# Mutating a minibinder against a Dysgonomonas DUF4919 protein

The target is a DUF4919 domain-containing protein from Dysgonomonas.

Target sequence: MKKYLFIAVAMLGSVTIVNAQTVTKRVVDRTNKGDSKTHYNYLLLDAVNYSDAAYSRYEKLVQDVWDKKSNANLTKNKIEALEEIDKYLTTVKETPIYKGGESYQLAVLAYLSAVKDKVIALEHLGTLGDDANTDAIVYNKASAKFTDISNEAIDLRNNVRDKKSEYEKTFYIQK

Starting binder sequence: SLIDELLANMQDLADYIKEAIADIQQAVDDGESPDAVEAKAKEHLMIYRQKKFRVERYIFAIKMQ

Backbone model:
């Protein structure tokens, strides 16, 4: 009897309108691809962008499974996404630190690890959401955890942007 | 734009919640068994989760820009 009341109440608490922060689009300048400082910047940025793309593909897959548009194995696809991000993580770890780039490279490493955590949390949530018998409290706890991990990843990506900007400023100080 | 997509999906979610609550209430008012009402509510909860996740994807995409 009380179970459906709990489900109805869970849906009633559901509309959170996030105030959209306007994000200024930025043009990535790759015109100096041939020098070492620009090549280093490009390598770190590509690792971030390719990891974001790997996550986005997995995220869409989870949605498609929930929407009955795919019967993909979420665990197998998680493993594949993590292996891909691990390749980018390894590439960054093995890249010699260019002068002035230590904080930037550390920020990228931290972010890539957070993207892996996001994939892991999403597979757990995706598996729970694919099961009609999942307890609502269990599901809501996993959803809150995924949200916390996603917000941490956003903070770390903002830190990558800030450290990239600081790294790029070293070009104007040196002659 | 991502903001237009977010707003459209938020409207879809809001409309669905209203419809789902009315459908559950109608089942209660019609005297359907507790088990039948629970089954209906669980089905609506799953659809709600799908629509909510789609909204969240747009929110995160905007924050990542």
């Amino acid at each position: 009897m009380k179970k459906y009341l709990f489900i109805a109440v869970a849906m009633l608490g559901s509309v959170t309108i996030v105030n959209a922060q306007t994000v200024t689009k930025r043009v990535v300048d790759r015109t100096n691809k041939g020098d070492s400082k620009t090549h280093y910047n490009y390598l770190l940025l590509d690792a971030v962008n390719y990891s974001d793309a790997a996550y986005s593909r997995y995220e869409k897959l989870v949605q498609d499974v929930w929407d009955k548009k795919s019967n993909a194995n979420l665990t197998k696809n998680k493993i594949e996404a993590l292996e891909e991000i691990d390749k980018y993580l390894t590439t960054v770890k093995e890249t010699p630190i260019y002068k002035g780039g230590e904080s930037y490279q550390l920020a990228v490493l931290a972010y890539l690890s957070a993207v892996k955590d996001k994939v892991i949390a999403l597979e757990h949530l995706g598996t729970l959401g694919d099961d009609a018998n999942t307890d609502a409290i269990v599901y809501n706890k996993a959803s809150a955890k995924f949200t916390d991990i996603s917000n941490e990843a956003i903070d770390l990506r903002n830190n990558v942007r800030d450290k990239k900007s600081e790294y790029e400023k070293t070009f104007y100080i040196q002659k | 734009s991502l903001i237009d997509e977010l707003l459209a999906n938020m409207q879809d979610l809001a409309d669905y919640i209203k419809e789902a609550i009315a459908d559950i209430q109608q089942a209660v008012d019609d005297g359907e068994s507790p088990d039948a009402v629970e089954a209906k509510a669980k089905e609506h909860l799953m659809i709600y989760r799908q629509k909510k996740f789609r909204v969240e994807r747009y929110i995160f995409a905007i924050k990542m820009q």

All structures and binding outcomes here are computer predictions, not measurements.

## 1. R49→G

Q: R49, on the binder's second helix, rests against target Y139. What's the verdict on R49→G?

A: Unfavourable, with far weaker predicted binding. The mutant has no reliable placement on the target. Glycine removes the side chain and tends to loosen helices, and either effect could contribute. The starting design remains the running best.

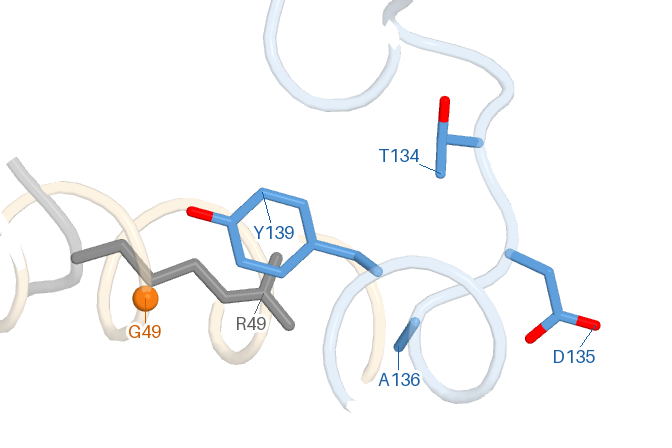
R49→G near target A136 and Y139, with the old side chain gray, the new one orange and target residues blue. In every panel, a dashed line is a polar contact in that particular model; the text counts only contacts that most of the models share.

## 2. R54→M

Q: Binder R54 forms a salt bridge with target D67, and meets target Q63 through packing and a backbone hydrogen bond. How does R54→M alter the way the binder recognises the target?

A: Predicted recognition worsens sharply, so R54 stays. No dependable pose emerges. Methionine is long but uncharged, which suggests that the pairing with D67 matters.

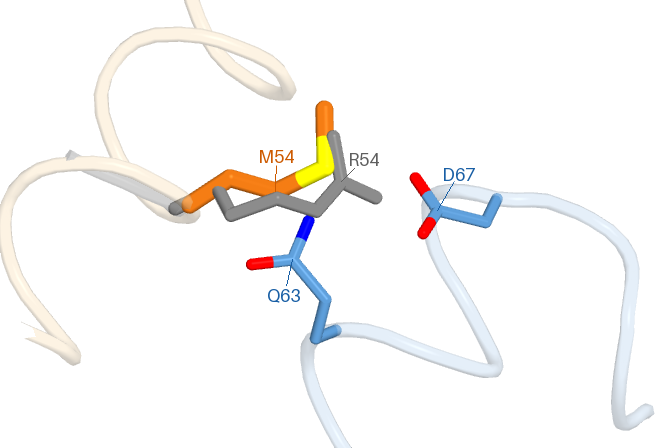
R54→M laid onto the earlier pose, beside target Q63 and D67.

## 3. R49→H

Q: I need a binder at least as good as the running best. Does R49→H, which replaces the arginine lying against target Y139, clear that bar?

A: No, it is predicted to fall far short, and its position on the target is uncertain. Histidine's shorter, mostly neutral side chain may be unable to reproduce arginine's contact.

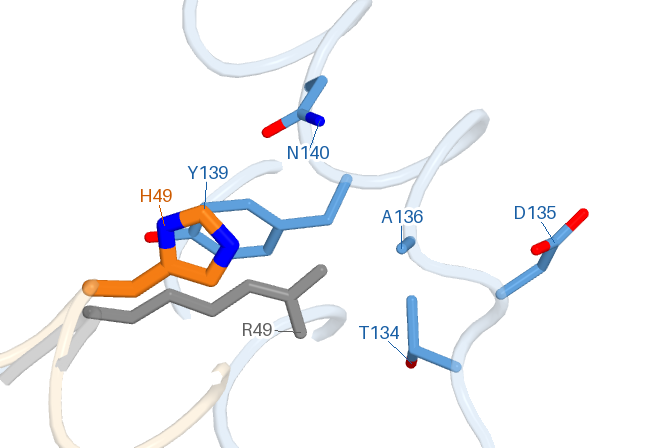
R49→H near target A136, Y139 and N140.

## 4. A61→R

Q: A61, late in the binder's second helix, has no consistent target partner. What's the verdict on A61→R?

A: Favourable: predicted binding improves, and this mutant becomes the running best. R61 forms a salt bridge with target E59. The pose shifts, bringing binder M46 and Q50 onto the target's G129–D131 stretch while hydrogen bonds to target Q63 and W66 are lost. A long, polar side chain probably suits this spot, but with so much rearranged, the salt bridge need not be the cause.

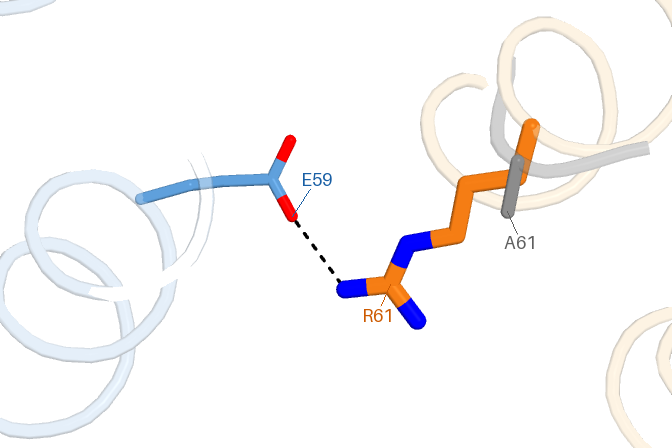
A61→R beside target E59.

## 5. R49→L

Q: Binder R49 still leans on target Y139. How does R49→L alter recognition?

A: Modelled recognition worsens, and arginine stays. Leucine touches target A136 and Y139, but the binder moves and its M46 leaves target D130 and D131 for G129. Hydrophobic contact with Y139 alone seems insufficient to replace arginine.

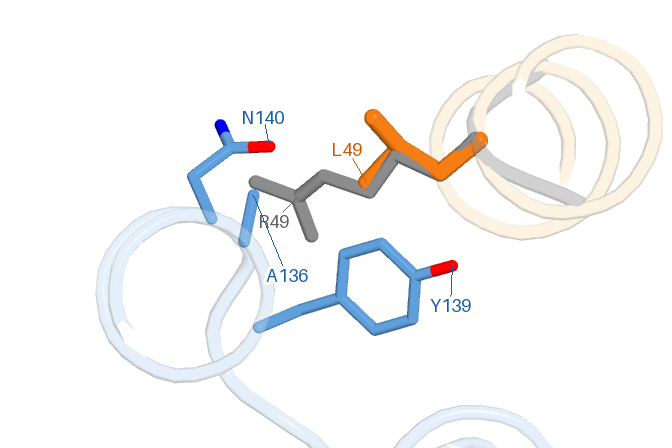
R49→L near target A136 and Y139, with the old binder laid onto the new pose.

## 6. F53→M

Q: Binder F53 nestles among target E59, W66, L122, L125 and F146. Does F53→M at least match the running best?

A: No, its predicted binding falls short. In a shifted pose, methionine keeps W66, L125 and F146 but loses E59 and L122. A flexible chain probably fills this largely hydrophobic pocket less fully than a flat ring.

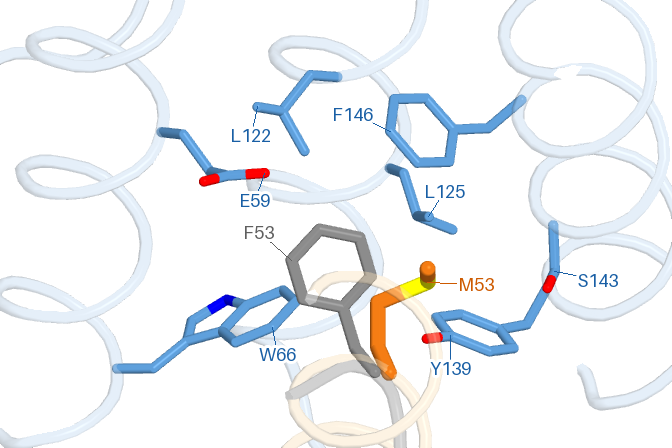
F53→M among target E59, W66, L122, L125 and F146.

## 7. D4→P

Q: D4, early in the binder's first helix, makes no lasting target contact. What's the verdict on D4→P?

A: Neutral. Predicted binding is about the same, and the mutation is not kept. Proline also stays clear of the target, although the pose shifts and contacts change elsewhere. Helices often tolerate proline in their first turn, which may apply here.

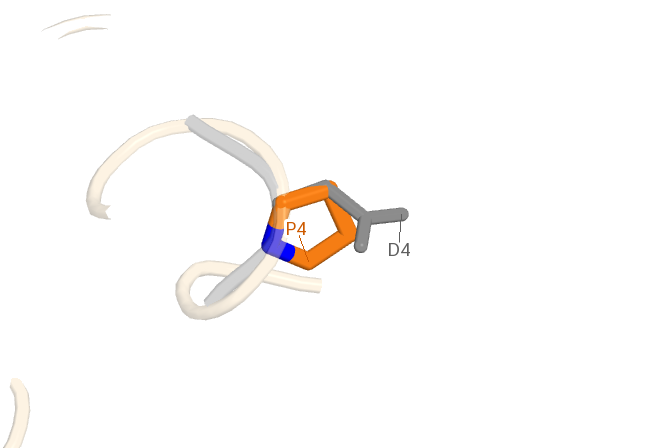
D4→P, with the old binder laid onto the new pose and no target residue close enough to draw.

## 8. F53→I

Q: Binder F53 occupies the pocket lined by target W66, L122, L125 and F146. How does F53→I alter recognition?

A: Recognition is predicted to worsen greatly, and no convincing bound arrangement appears. Isoleucine is hydrophobic too, but shorter and branched near the backbone, so shape probably matters in this pocket.

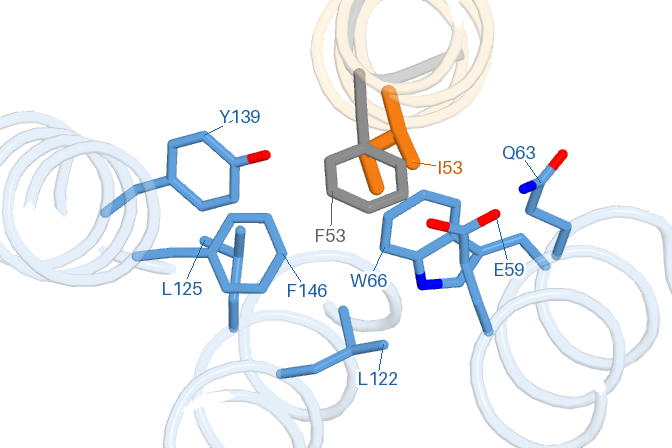
F53→I laid onto the earlier pose, among target W66, L122, L125 and F146.

## 9. R57→Y

Q: Binder R57 lies against target E59 and forms a salt bridge with it. Is the R57→Y mutant at least as good as the running best?

A: No, it is expected to bind more weakly. Tyrosine still touches E59, without the salt bridge, and the pose moves. Its bulky, rigid ring may fit poorly against this target helix.

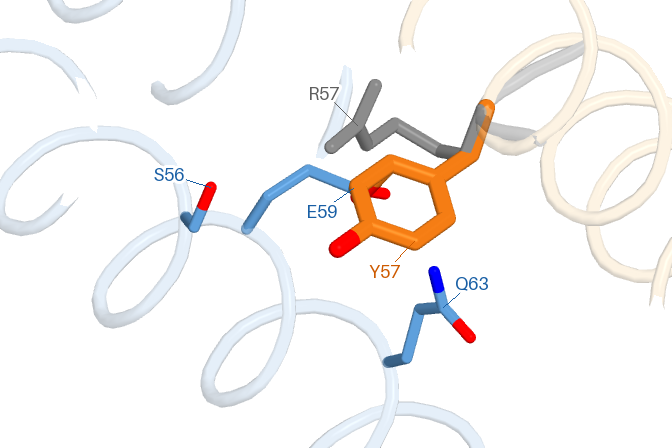
R57→Y near target S56, E59 and Q63, with the old binder laid onto the new pose.

## 10. E5→Y

Q: E5, on the binder's first helix, has no regular contact with the target. What's the verdict on E5→Y?

A: Neutral. Computed binding is essentially unchanged, so E5 stays. Tyrosine finds no partner either. As the binder resettles, contacts gained with target Y4, I7 and M11 may offset those lost with L125, G129 and D130.

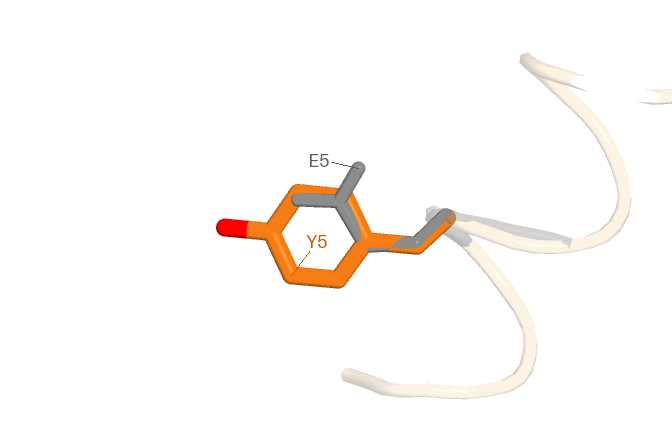
E5→Y, with the old binder laid onto the new pose and no target residue near enough to show.

## 11. R57→Q

Q: Binder R57 pairs its positive charge with target E59. How does R57→Q alter recognition?

A: Predicted recognition improves, and Q57 joins R61 in the running best. Glutamine sits against E59 in an adjusted pose, so this salt bridge appears dispensable. A smaller, flexible polar side chain may fit better than arginine or tyrosine, and may ease repulsion from binder R54 and R61, each a helical turn away.

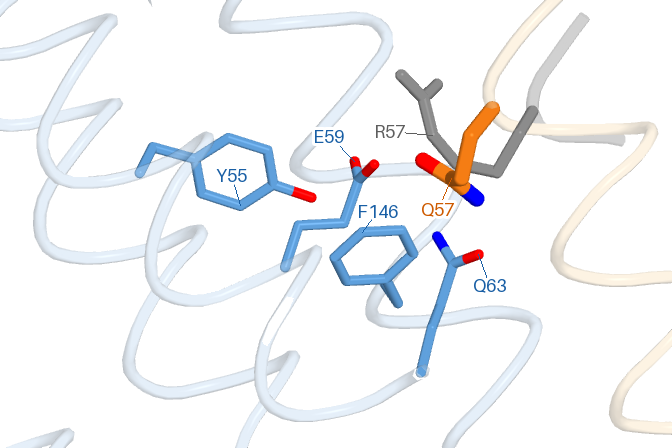
R57→Q near target Y55, E59, Q63 and F146.

## 12. K63→W

Q: K63, near the binder's C-terminus, touches target I154. I need to at least equal the running best. Does K63→W clear that bar?

A: No, it falls short in the prediction. Tryptophan keeps I154 and adds target I17, V18 and N19, with backbone hydrogen bonds to the last two, as the pose shifts. These added contacts do not explain the decline.

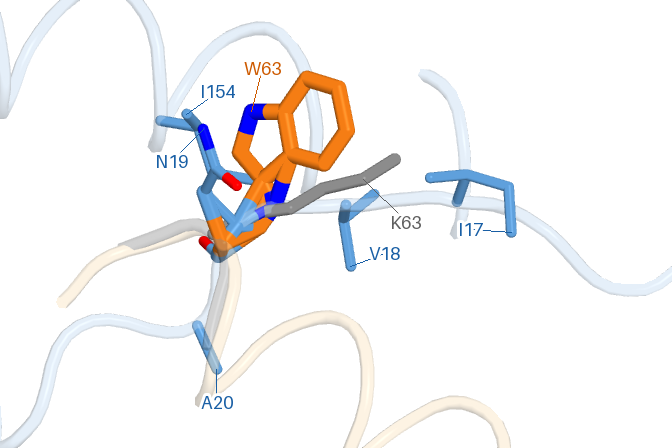
K63→W near target I17, V18, N19 and I154, with the old binder laid onto the new pose.

## 13. R49→G

Q: The binder now carries Q57 and R61, and its R49 still contacts target Y139. What's the verdict on R49→G in this setting?

A: Unfavourable, with much weaker binding expected. Glycine's backbone hydrogen-bonds to Y139, while binder M46 abandons target D130, D131 and A132 for Y139. The arginine side chain may help hold the helix in register along this surface.

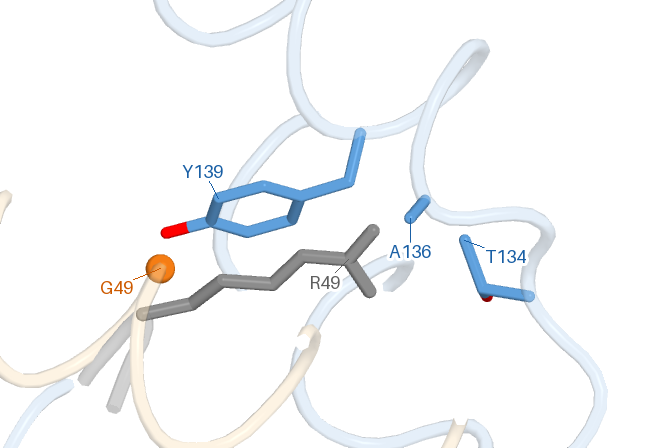
R49→G near target T134, A136 and Y139.

## 14. P34→D

Q: P34, at the start of the binder's second helix, lacks a stable target contact. How does P34→D alter recognition?

A: Modelled recognition improves, and D34 enters the running best. The pose adjusts, and aspartate lies against target K2, forming a salt bridge. That pairing probably helps, and a negative charge also tends to stabilise the start of a helix.

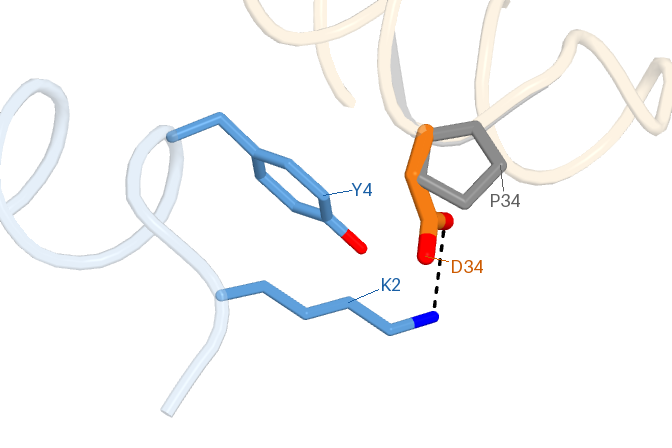
P34→D near target K2 and Y4, with the old binder laid onto the new pose.

## 15. D34→Y

Q: Binder D34 now pairs with target K2. Does D34→Y hold up against the running best?

A: No, predicted binding weakens, so D34 stays. Tyrosine touches target K3 and Y4 instead of K2. This packing apparently cannot make up for the lost negative charge.

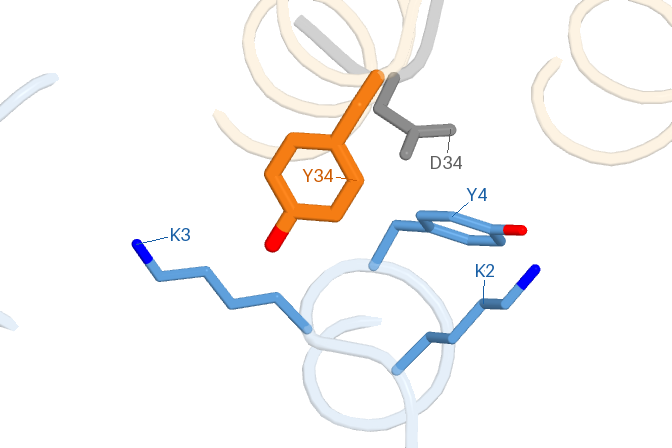
D34→Y beside target K2, K3 and Y4.

## 16. H44→A

Q: H44, on the binder's second helix, only grazes target M11. What's the verdict on H44→A?

A: Neutral. Predicted binding hardly changes, and the mutation is not carried forward. Alanine has no persistent contact, while binder K42 picks up target A132. The histidine probably contributes little.

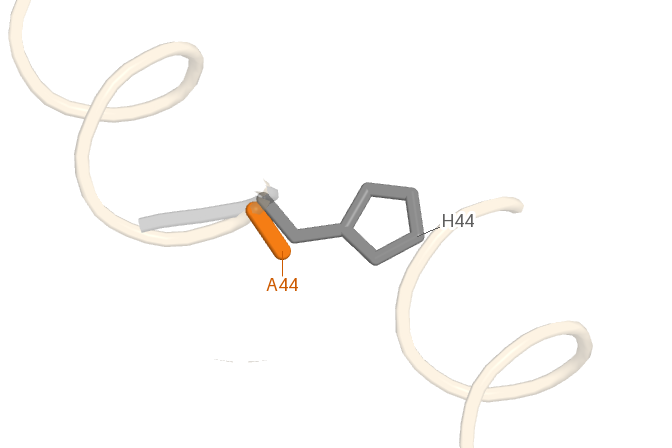
H44→A, with the old binder laid onto the new pose and no target residue within drawing range.

## 17. R61→L

Q: Binder R61 makes a salt bridge with target E59. How does R61→L alter recognition?

A: Computed recognition worsens severely, and the mutant cannot be placed with confidence. A sizeable hydrophobic side chain may be poorly suited to this polar edge of the interface.

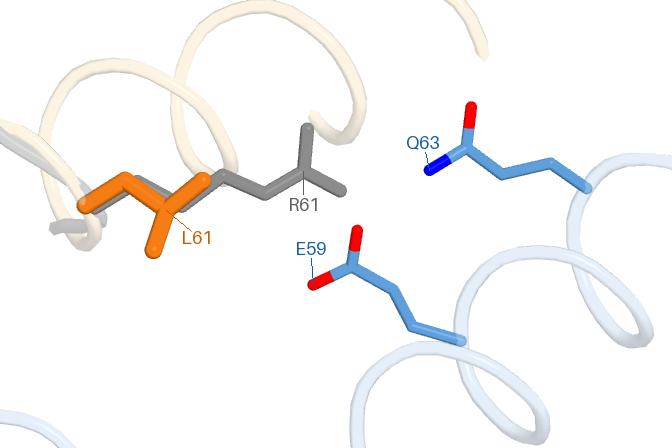
R61→L laid onto the earlier pose, near target E59 and Q63.

## 18. R61→E

Q: R61→E reverses the charge of the binder residue paired with target E59. Is this mutant at least as good as the running best?

A: Yes, it roughly matches it in predicted binding, though R61 is retained. Glutamate has no steady partner; binder K42 gains target A132, and binder M64 loses target A153. The salt bridge thus looks unnecessary. Since arginine and glutamate both fare better than leucine, polarity may matter more than the sign of the charge.

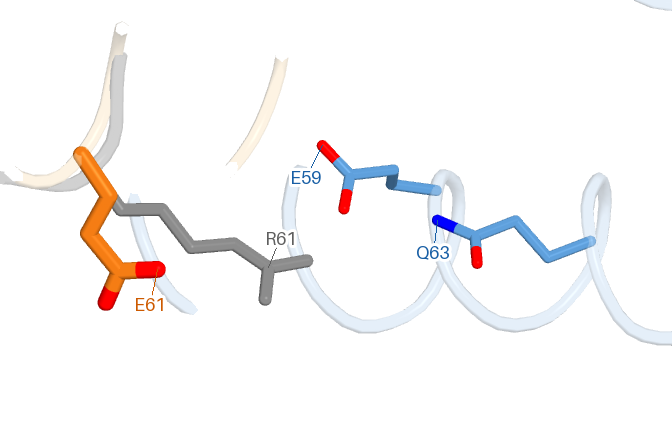
R61→E near target E59 and Q63.

## 19. M46→I

Q: Binder M46 lies across target D130, D131 and A132, where a helix gives way to a loop. What's the verdict on M46→I?

A: Unfavourable, with far weaker computed binding. Isoleucine reaches only A132, and binder Q50 loses its hydrogen bond to the backbone of target G129. Methionine's longer, unbranched chain probably follows this surface better.

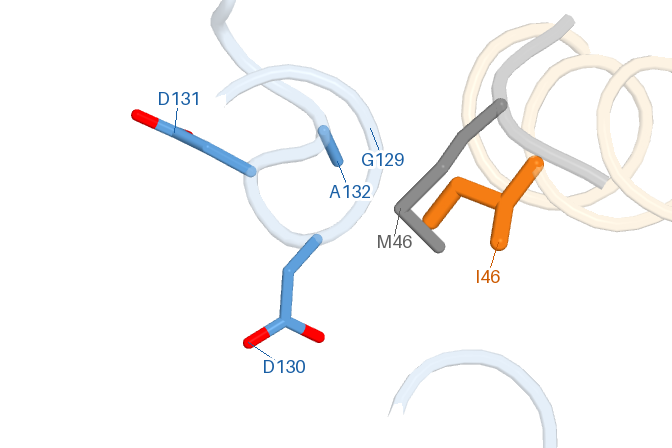
M46→I beside target G129, D130, D131 and A132.

## What this target wants from a binder

The best design overall carries P34→D, R57→Q and A61→R, and is predicted to bind far better than the starting design.

Final binder sequence: SLIDELLANMQDLADYIKEAIADIQQAVDDGESDDAVEAKAKEHLMIYRQKKFRVEQYIFRIKMQ

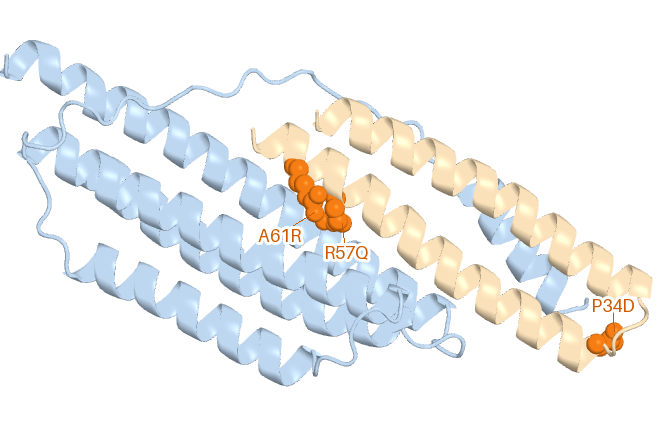
The final complex, with the target pale blue, the binder pale orange and the side chains of binder D34, Q57 and R61 as orange spheres.

The predictions favour an interface carried mainly by the binder's second helix. At its centre, they prefer aromatic F53 in the pocket of target W66, L122, L125 and F146, and long, unbranched M46 across target D130–A132. They also prefer arginine at binder position 49, against target Y139, and at 54, paired with target D67.

Around that core, they favour an acidic residue at binder position 34, facing target K2, a modest polar one such as glutamine at 57, and a long, charged one of either sign at 61. Binder positions 4, 5 and 44 tolerate the mutations tried, without gain.

The predictions argue against shortening R49, removing the charge of R54, giving up the ring of F53 or putting isoleucine at 46. They also disfavour leucine at binder position 61 and bulky aromatics at 34, 57 or 63, even where these touch more of the target.